Substitutions in a nanobody against a Pedobacter glycolipid-binding domain-containing protein

A strand glutamate, its backbone open to hydrogen bonding, marks this site on the target, a glycolipid-binding domain-containing protein from Pedobacter. The binder is a nanobody, numbered sequentially along its chain. All structures and outcomes here are computed predictions that no measurement has verified.

Target sequence: MEQLQPETKQINLLWEGHHYKSVENCVVTIQEKGTEITAVVIGDSGEKPFRLDYTIRTNQKWETVFFDIKSQFDDQRVELSFESDGKGNWTDHGKPLEEFKGCIDIDISLTPFTNTLPIRRLGSKLKTEQEIKVIYFDILKQRVRPNLQAYIALTDFCYQYRNINNGYEALLTVDEQGLVVVYPSRFIRGTHVESNY

Starting nanobody: QVQLQESGGGLVQAGGSLRVSCAASGRTSGEYEVAWFRQAPGKEREFLAAMLGRDYIAYGDSVRGRFTISRDYAKNSVDLQLDGLRPEDTAVYYCAAFLPDPEDDPGAPTIYWGQGTQVTVSS

Computed backbone of the complex, before any changes:
Amino acid sequence: MEQLQPETKQINLLWEGHHYKSVENCVVTIQEKGTEITAVVIGDSGEKPFRLDYTIRTNQKWETVFFDIKSQFDDQRVELSFESDGKGNWTDHGKPLEEFKGCIDIDISLTPFTNTLPIRRLGSKLKTEQEIKVIYFDILKQRVRPNLQAYIALTDFCYQYRNINNGYEALLTVDEQGLVVVYPSRFIRGTHVESNY
Amino acid sequence: QVQLQESGGGLVQAGGSLRVSCAASGRTSGEYEVAWFRQAPGKEREFLAAMLGRDYIAYGDSVRGRFTISRDYAKNSVDLQLDGLRPEDTAVYYCAAFLPDPEDDPGAPTIYWGQGTQVTVSS
């Protein structure tokens, strides 16, 4: 009875959205072979309610291998689901998506979760600025496109994010798991519970 | 449009202290979230401290324990207290403000920089 038994860590958290009035419940399940993230976001785009459900799976290196996004806004429903080898080769139900070649991480506009993806994947490489290419999902405008971004660690828990295409910059703080605690003017973390199995 | 004004720089002996302040003006409803940076000649801009809400303060490793970020409600500013100054702290000190929704002002940047205040630490 001397061997460690935990094979799964689960983090169950809330985020409040301040740019759009929203609440997110995000569940991150970390296992030996990879991580699964499931979440729901309910909010208000100034005039109209929205709902977003997403699932993301990564491998052991925090490279995204699958996502499913379901959104509901302005009487429209959208569902997208892509697969990847984690090396920038994406498919939509088996059909190659050449536009997204070279994208490792994804970025979903209504949640701060996806900022964790490059932070965890790149790790100590972020002691210097790293440029990356992501699949960017503008949920409310219903657009999906490749996007160039840059990340650098300012401290162990504070990162600078930059959108290279439009010049947007932000500082954000994260916890020990790389999950956002404060994204100024956009998100703040609420309740957070960790469990081990 | 928001304008940031730093003040409080100057010349100080090694081991001394200064307080630099950052005030915002212009389109000024509410408080702005603020970070402090510095840049010495020939070096990259270095992060010093950020006040990112009531409970979230971050410090750069090189200044932890020596610099303190705080809000001064009497002056309506975000200040950086610089203690235990060393010659290598000589730099231009910049504040940066993080603004809300760019959709209210399309094309406006989401981070604004001040002009900087010089801090010079003599040996």

Initially the binder's CDR3 lies along target Tyr168, Glu169, Ala170 and Leu171, while CDR1 and CDR2 meet target Pro184. Each design alters the incumbent, the best nanobody so far.

Design 1 makes Glu33Ala and Thr110Arg. Glu33 rests on target Pro184, while Thr110 touches target Tyr168 and hydrogen-bonds to the Glu169 backbone. On this prediction, the pair would make binding much stronger, and both are kept. The pose shifts: Ala33 meets target Leu171, and Arg110 bonds to the backbone of target Asn166 and Gly167. Removing a charge from a nonpolar patch and adding a long hydrogen-bond donor may both help.

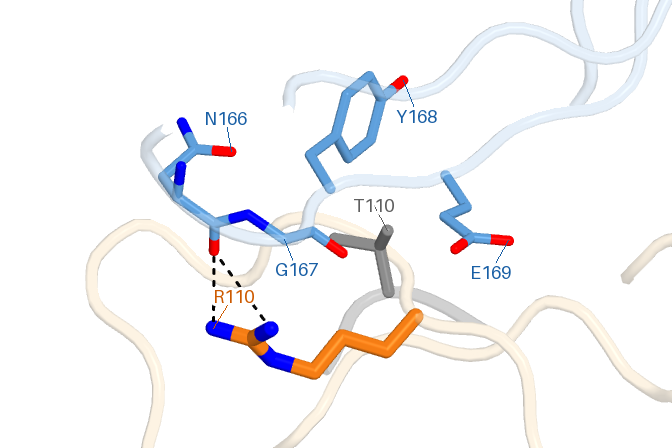
Thr110Arg beside target Asn166 to Glu169, with the old side chain gray, the new one orange and target residues blue. These views use one predicted model apiece and draw its polar contacts as dashes; only those that persist from model to model count as bonds in the text.

Design 2 makes Leu52Phe, Tyr56His and Phe98Glu. Leu52 nestles among target Cys158, Leu171, Leu172, Thr173 and Pro184; Tyr56 touches target Thr173; Phe98 covers target Gln160 and Glu169 to Leu171. Predicted binding is greatly weakened relative to the incumbent. No reliable pose emerges, perhaps because phenylalanine crowds the patch or glutamate buries a charge.

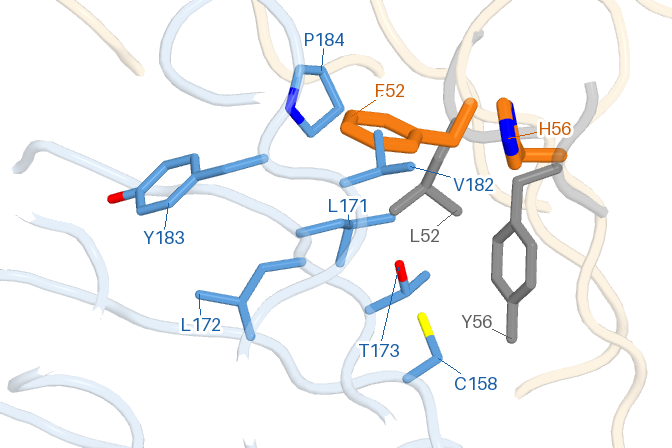
Leu52Phe and Tyr56His laid onto the incumbent's pose, near target Leu171, Thr173 and Pro184.

Design 3 makes Ala50Tyr, Tyr56Trp and Tyr59Leu. Ala50 grazes target Leu171, Tyr56 rests on target Thr173, and Tyr59 brushes target Thr155. Computed against the incumbent, the outcome is strongly negative for binding. The binder cannot be placed with confidence; the larger rings may not fit.

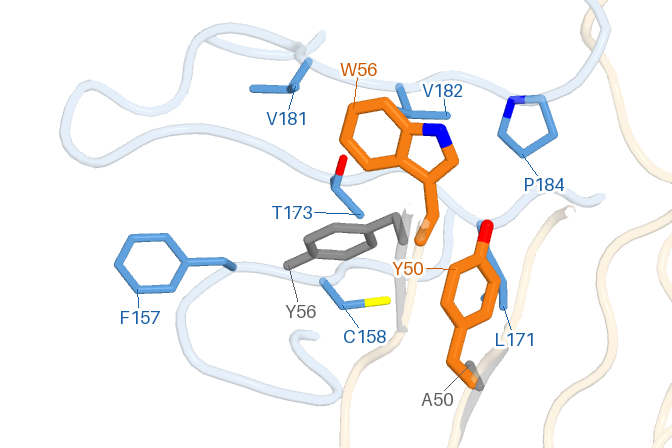
Tyr56Trp and Ala50Tyr laid onto the incumbent's pose, near target Cys158, Leu171 and Thr173.

Design 4 makes Ala50Gln, beside target Leu171, and Arg110Thr, removing the arginine that bonds to target Asn166 and Gly167. In predicted binding, this is a large step backward. The pose is uncertain, and either the lost arginine or a polar amide beside leucine could be responsible.

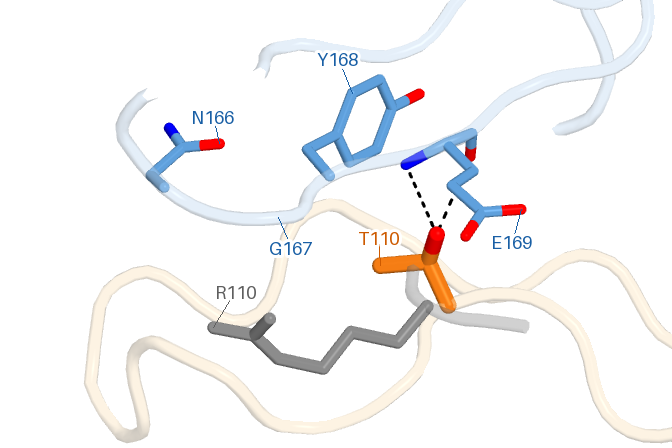
Arg110Thr with target Asn166 to Glu169.

Design 5 makes Phe98Met, Pro106His and Pro109Phe. Phe98 covers the target's Glu169 strand, Pro106 grazes target His19, and Pro109 touches target Tyr168 while pairing backbones with Glu169. On this prediction, binding would be much weaker. Met98 keeps target Ala170 but trades its other partners for Tyr183 and Pro184. His106 bonds to target Lys141, and Phe109 adds target Ser185 and Arg186. Reduced coverage of the strand may outweigh these gains.

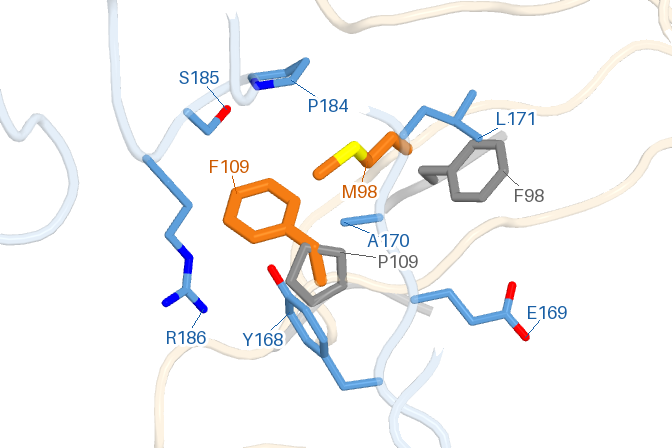
Phe98Met and Pro109Phe with target Tyr168 to Leu171 and Pro184 to Arg186.

Design 6 makes Pro106Arg and Pro109Lys, replacing the same prolines near target His19 and Tyr168. Modelled binding is sharply weakened, and no dependable pose results. Two added positive charges near target Lys141 and Arg186 may be unfavorable.

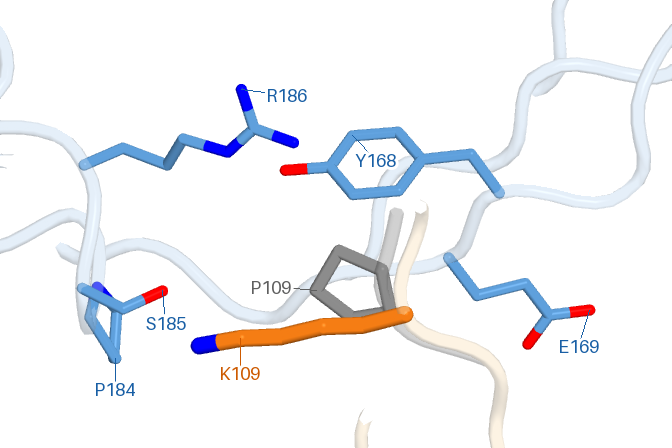
Pro109Lys laid onto the incumbent's pose, near target Tyr168, Glu169 and Arg186.

Design 7 makes Tyr32Asp, Phe98Tyr and Ala108Phe. Tyr32 has no lasting contact, Phe98 reaches across the strand to target Gln160, and Ala108 touches target Tyr168. The computed outcome is positive for binding, and all three enter the incumbent. Asp32 hydrogen-bonds to target Ser185, Tyr98 keeps the ring's packing and bonds to target Gln160, and Phe108 lies against target Tyr168 and Arg186. Binder Asp105 also gains a salt bridge to target Lys141. Polar bonds added to preserved packing probably explain the gain.

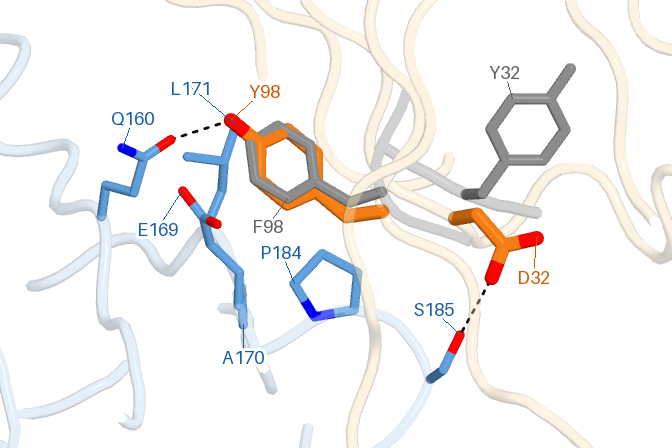
Phe98Tyr and Tyr32Asp with target Gln160, Glu169 to Leu171 and Ser185.

Design 8 makes Pro109Ser and Arg110Thr. Pro109 pairs backbones with target Glu169 and touches Ala170; Arg110 bonds to target Asn166 and lies on Tyr168. In predicted binding, the pair is a major setback. Ser109 only brushes target Gly167, Thr110 takes over bonding to the target's Glu169 backbone, and the Asp105 salt bridge disappears, suggesting that CDR3 has slipped.

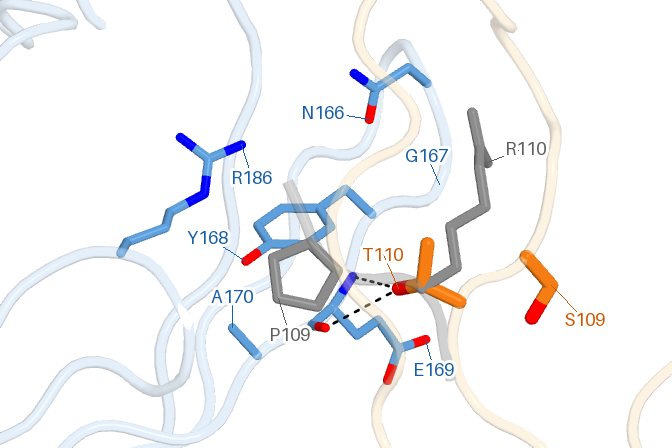
Arg110Thr and Pro109Ser with target Asn166 to Ala170 and Arg186.

Design 9 makes Pro106Gly and Ile111Ala. Pro106 touches target Tyr168 and bonds through its backbone to target His19; Ile111 rests on target Glu169. On this prediction, binding would be stronger, and both are carried forward. The Gly106 backbone bonds to target Arg186, the Asp105 backbone gains target Tyr20, and Ala111 still reaches target Glu169. Glycine's flexibility may let the loop settle, although the smaller alanine could contribute.

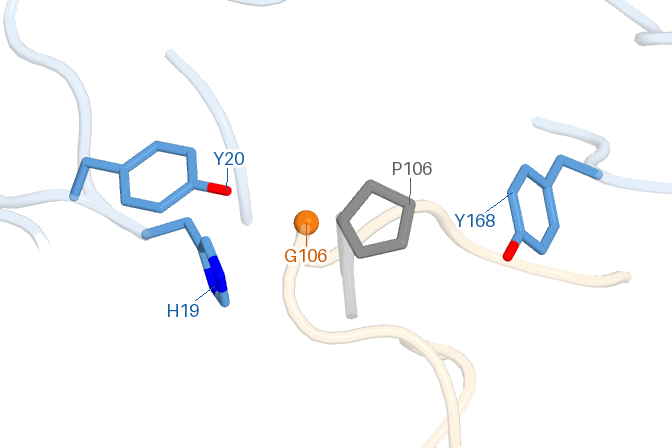
Pro106Gly with target His19, Tyr20 and Tyr168.

Design 10 makes Gly53Arg and Pro109Lys. Gly53 skims target Pro184, and Pro109 now sits against target Ala170 and Tyr183. Predicted binding is greatly weakened. Arg53 reaches target Val182 and Ile188. Lys109 keeps the backbone pairing but exchanges its packing for a bond to target Ser185, which binder Asp32 loses. That exchange may be costly, as may bulk at position 53.

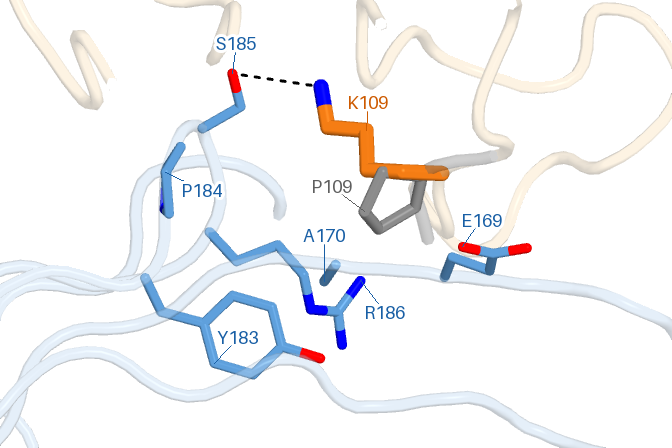
Pro109Lys with target Glu169, Ala170, Tyr183 and Ser185.

Design 11 makes Tyr56Leu, at a residue now only grazing target Thr173, and Pro109Leu, against target Ala170 and Tyr183. The computed outcome is roughly flat for binding, and the incumbent stays. Leu56 touches target Phe157 and Thr173. Leu109 retains the backbone pairing and target Ala170 while reaching Ser185 and Arg186, suggesting that an aliphatic side chain can stand in for proline.

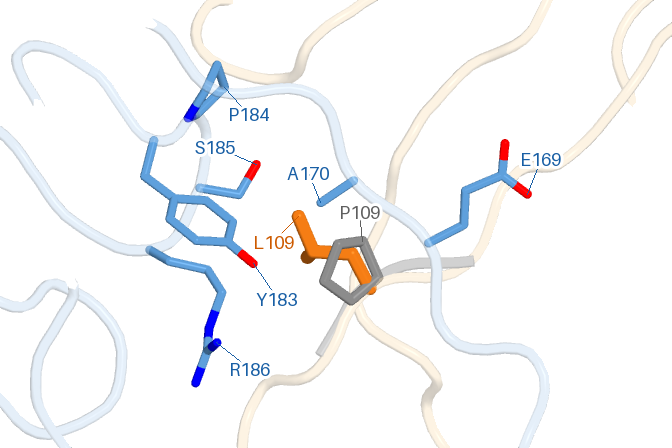
Pro109Leu with target Glu169, Ala170 and Tyr183 to Arg186.

Design 12 makes Tyr98Thr, Asp105Gln and Arg110Tyr, replacing the partners of target Gln160, Lys141 and Asn166, respectively. In modelled binding, this is a large step backward. No trustworthy pose is found, plausibly because ring packing, a salt bridge and arginine's hydrogen bond are sacrificed together.

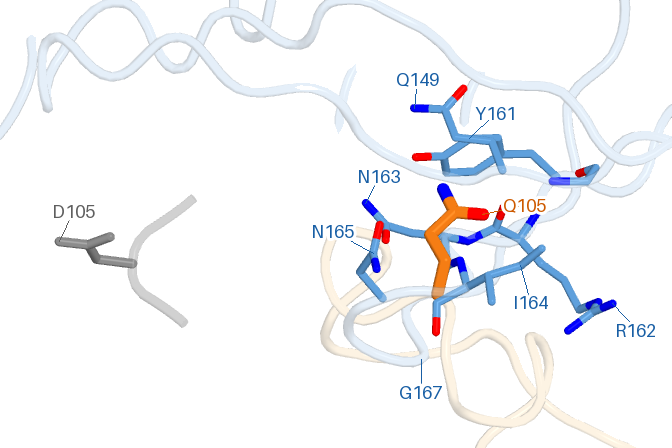
Asp105Gln laid onto the incumbent's pose, with target Gln149, Ala150 and Tyr161 to Asn165.

Design 13 makes Tyr98Val and Gly107Ser. Tyr98 spans target Gln160 and Glu169 to Leu171, and the Gly107 backbone bonds to target His19. On this prediction, binding would be much weaker. Val98 scarcely reaches the strand, the Ser107 backbone switches to target Arg186, and binder Asp104 loses target Tyr168. Valine seems too short, though serine may also disturb the loop.

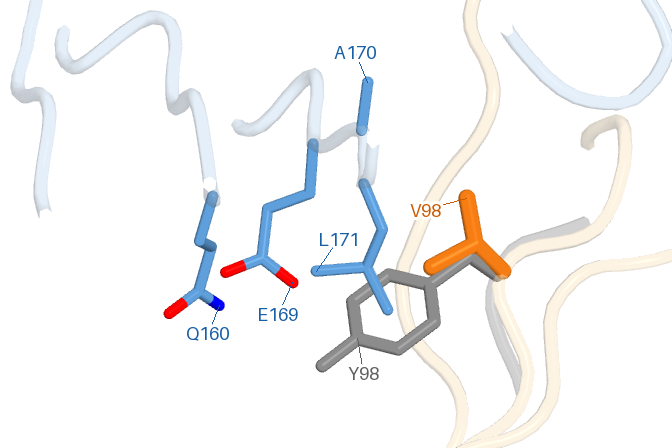
Tyr98Val with target Gln160 and Glu169 to Leu171.

Design 14 makes Gly53Trp, at the edge of target Pro184, and Ala111Arg, against target Glu169. Predicted binding is severely weakened. Yet Trp53 spreads over target His18, Val182, Pro184 and their neighbors, and Arg111 bonds to target Gln160 and forms a salt bridge with Glu169. Binder Leu52 loses target Cys158, but the contacts do not explain so large a decline.

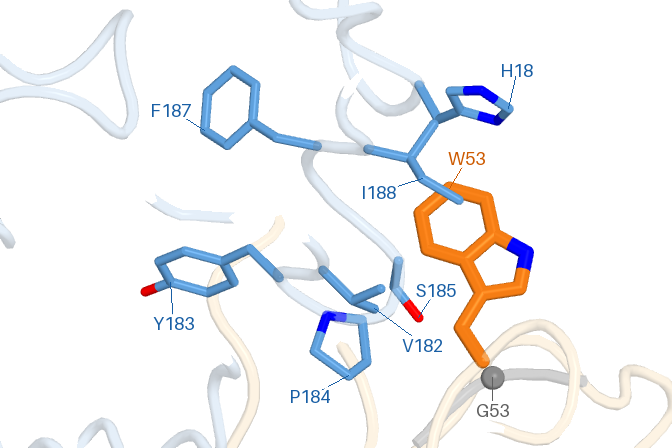
Gly53Trp with target His18, Val182, Pro184, Phe187 and Ile188.

Design 15 makes Glu31Ile, Asp104Arg and Pro109Thr. Glu31 brushes target Pro184 and Ser185, Asp104 hydrogen-bonds to target Tyr168, and Pro109 touches target Ala170 and Tyr183. The computed outcome is negative for binding. Ile31 finds no stable partner, Arg104 merely grazes target Asn166, and Thr109 keeps the backbone pairing but moves its packing to target Tyr168. Losing the aspartate's bond and the proline's fit may account for this.

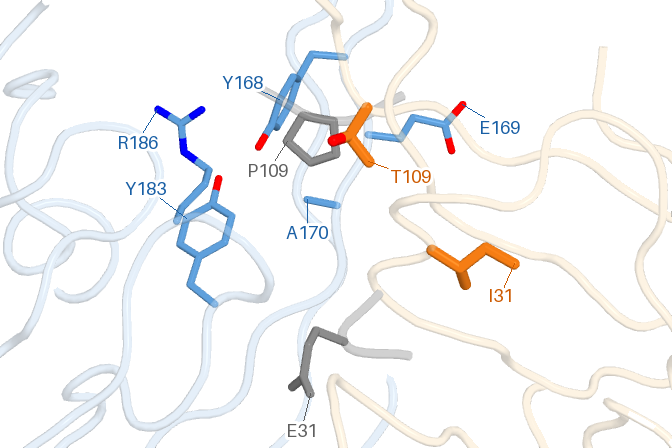
Pro109Thr and Glu31Ile with target Tyr168 to Ala170, Tyr183 and Arg186.

Design 16 makes Tyr56Asn, Asp101Tyr and Pro109Phe. Tyr56 skims target Thr173, Asp101 rests on target Tyr168, and Pro109 meets target Ala170 and Tyr183. In predicted binding, the set is a step backward. Asn56 touches target Val182, Tyr101 makes no consistent contact, and Phe109 lies on target Tyr168, Ser185 and Arg186. Binder Asp104 loses target Tyr168, possibly because the new rings rearrange the loop.

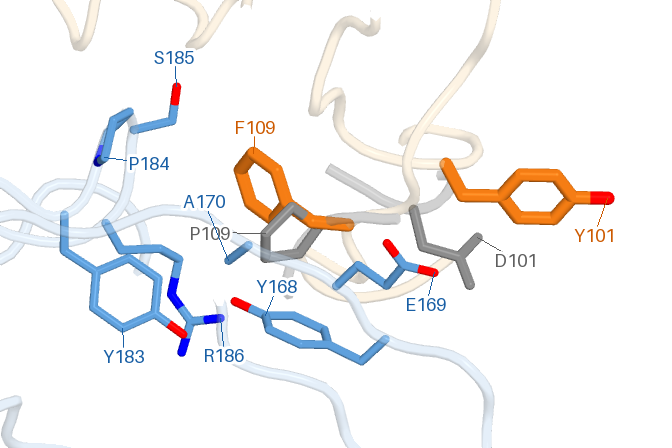
Pro109Phe and Asp101Tyr with target Tyr168 to Ala170 and Tyr183 to Arg186.

Design 17 makes Ala33Ser and Ala35Tyr. Ala33 sits against target Leu171 and Pro184, and Ala35 just reaches that leucine. On this prediction, binding would be much weaker. The pose is unresolved; a hydroxyl on the nonpolar patch or a ring in a tight space could be the cause.

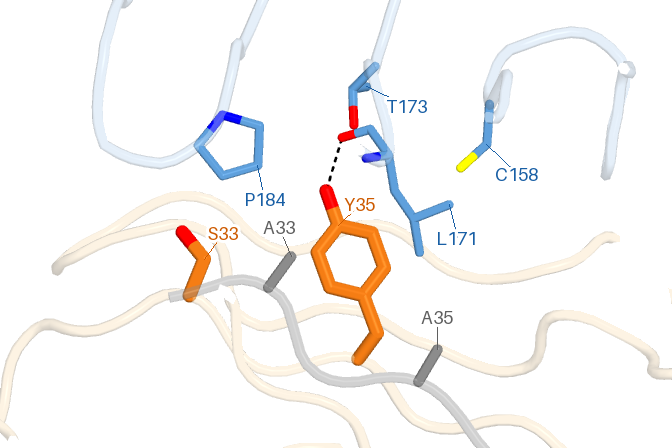
Ala35Tyr and Ala33Ser laid onto the incumbent's pose, near target Cys158, Leu171, Thr173 and Pro184.

Design 9 is the best overall, carrying Tyr32Asp, Glu33Ala, Phe98Tyr, Pro106Gly, Ala108Phe, Thr110Arg and Ile111Ala. Its interface is modelled with confidence, and it is predicted to bind far better than the starting nanobody.

Final nanobody: QVQLQESGGGLVQAGGSLRVSCAASGRTSGEDAVAWFRQAPGKEREFLAAMLGRDYIAYGDSVRGRFTISRDYAKNSVDLQLDGLRPEDTAVYYCAAYLPDPEDDGGFPRAYWGQGTQVTVSS

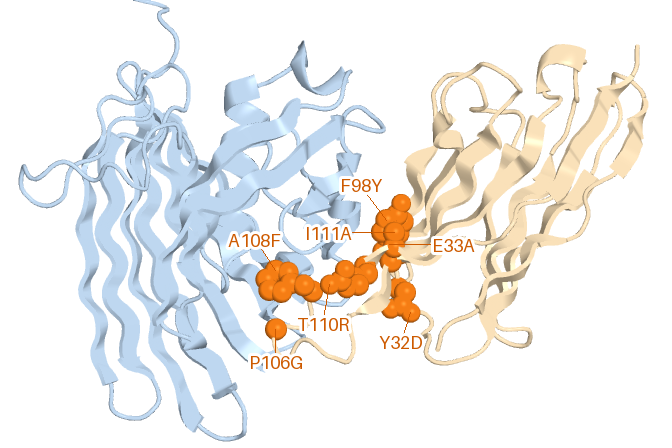
The final complex, target pale blue and binder pale orange, with side chains that differ from the start as orange spheres.

Because no substitution is tested alone, individual preferences remain inferences. The predictions favor a CDR3 that follows the target strand from Tyr168 to Leu171. On the binder, this means an aromatic ring at 98, preferably tyrosine to bond with target Gln160; proline, or perhaps leucine, at 109, pairing backbones with target Glu169 and touching Ala170; and arginine at 110 to reach the backbone of target Asn166. Binder Asp104 and Phe108 engage target Tyr168, Asp105 pairs with target Lys141, and glycines at 106 and 107 supply backbone bonds.

On the target's nonpolar Leu171 and Pro184 patch, the predictions favor binder Ala33 and Leu52, with Asp32 bonding to target Ser185 alongside. They disfavor bulk at binder positions 35, 50 and 53, nonaromatic residues at 98, and polar, charged or aromatic residues at 109, even where these add contacts.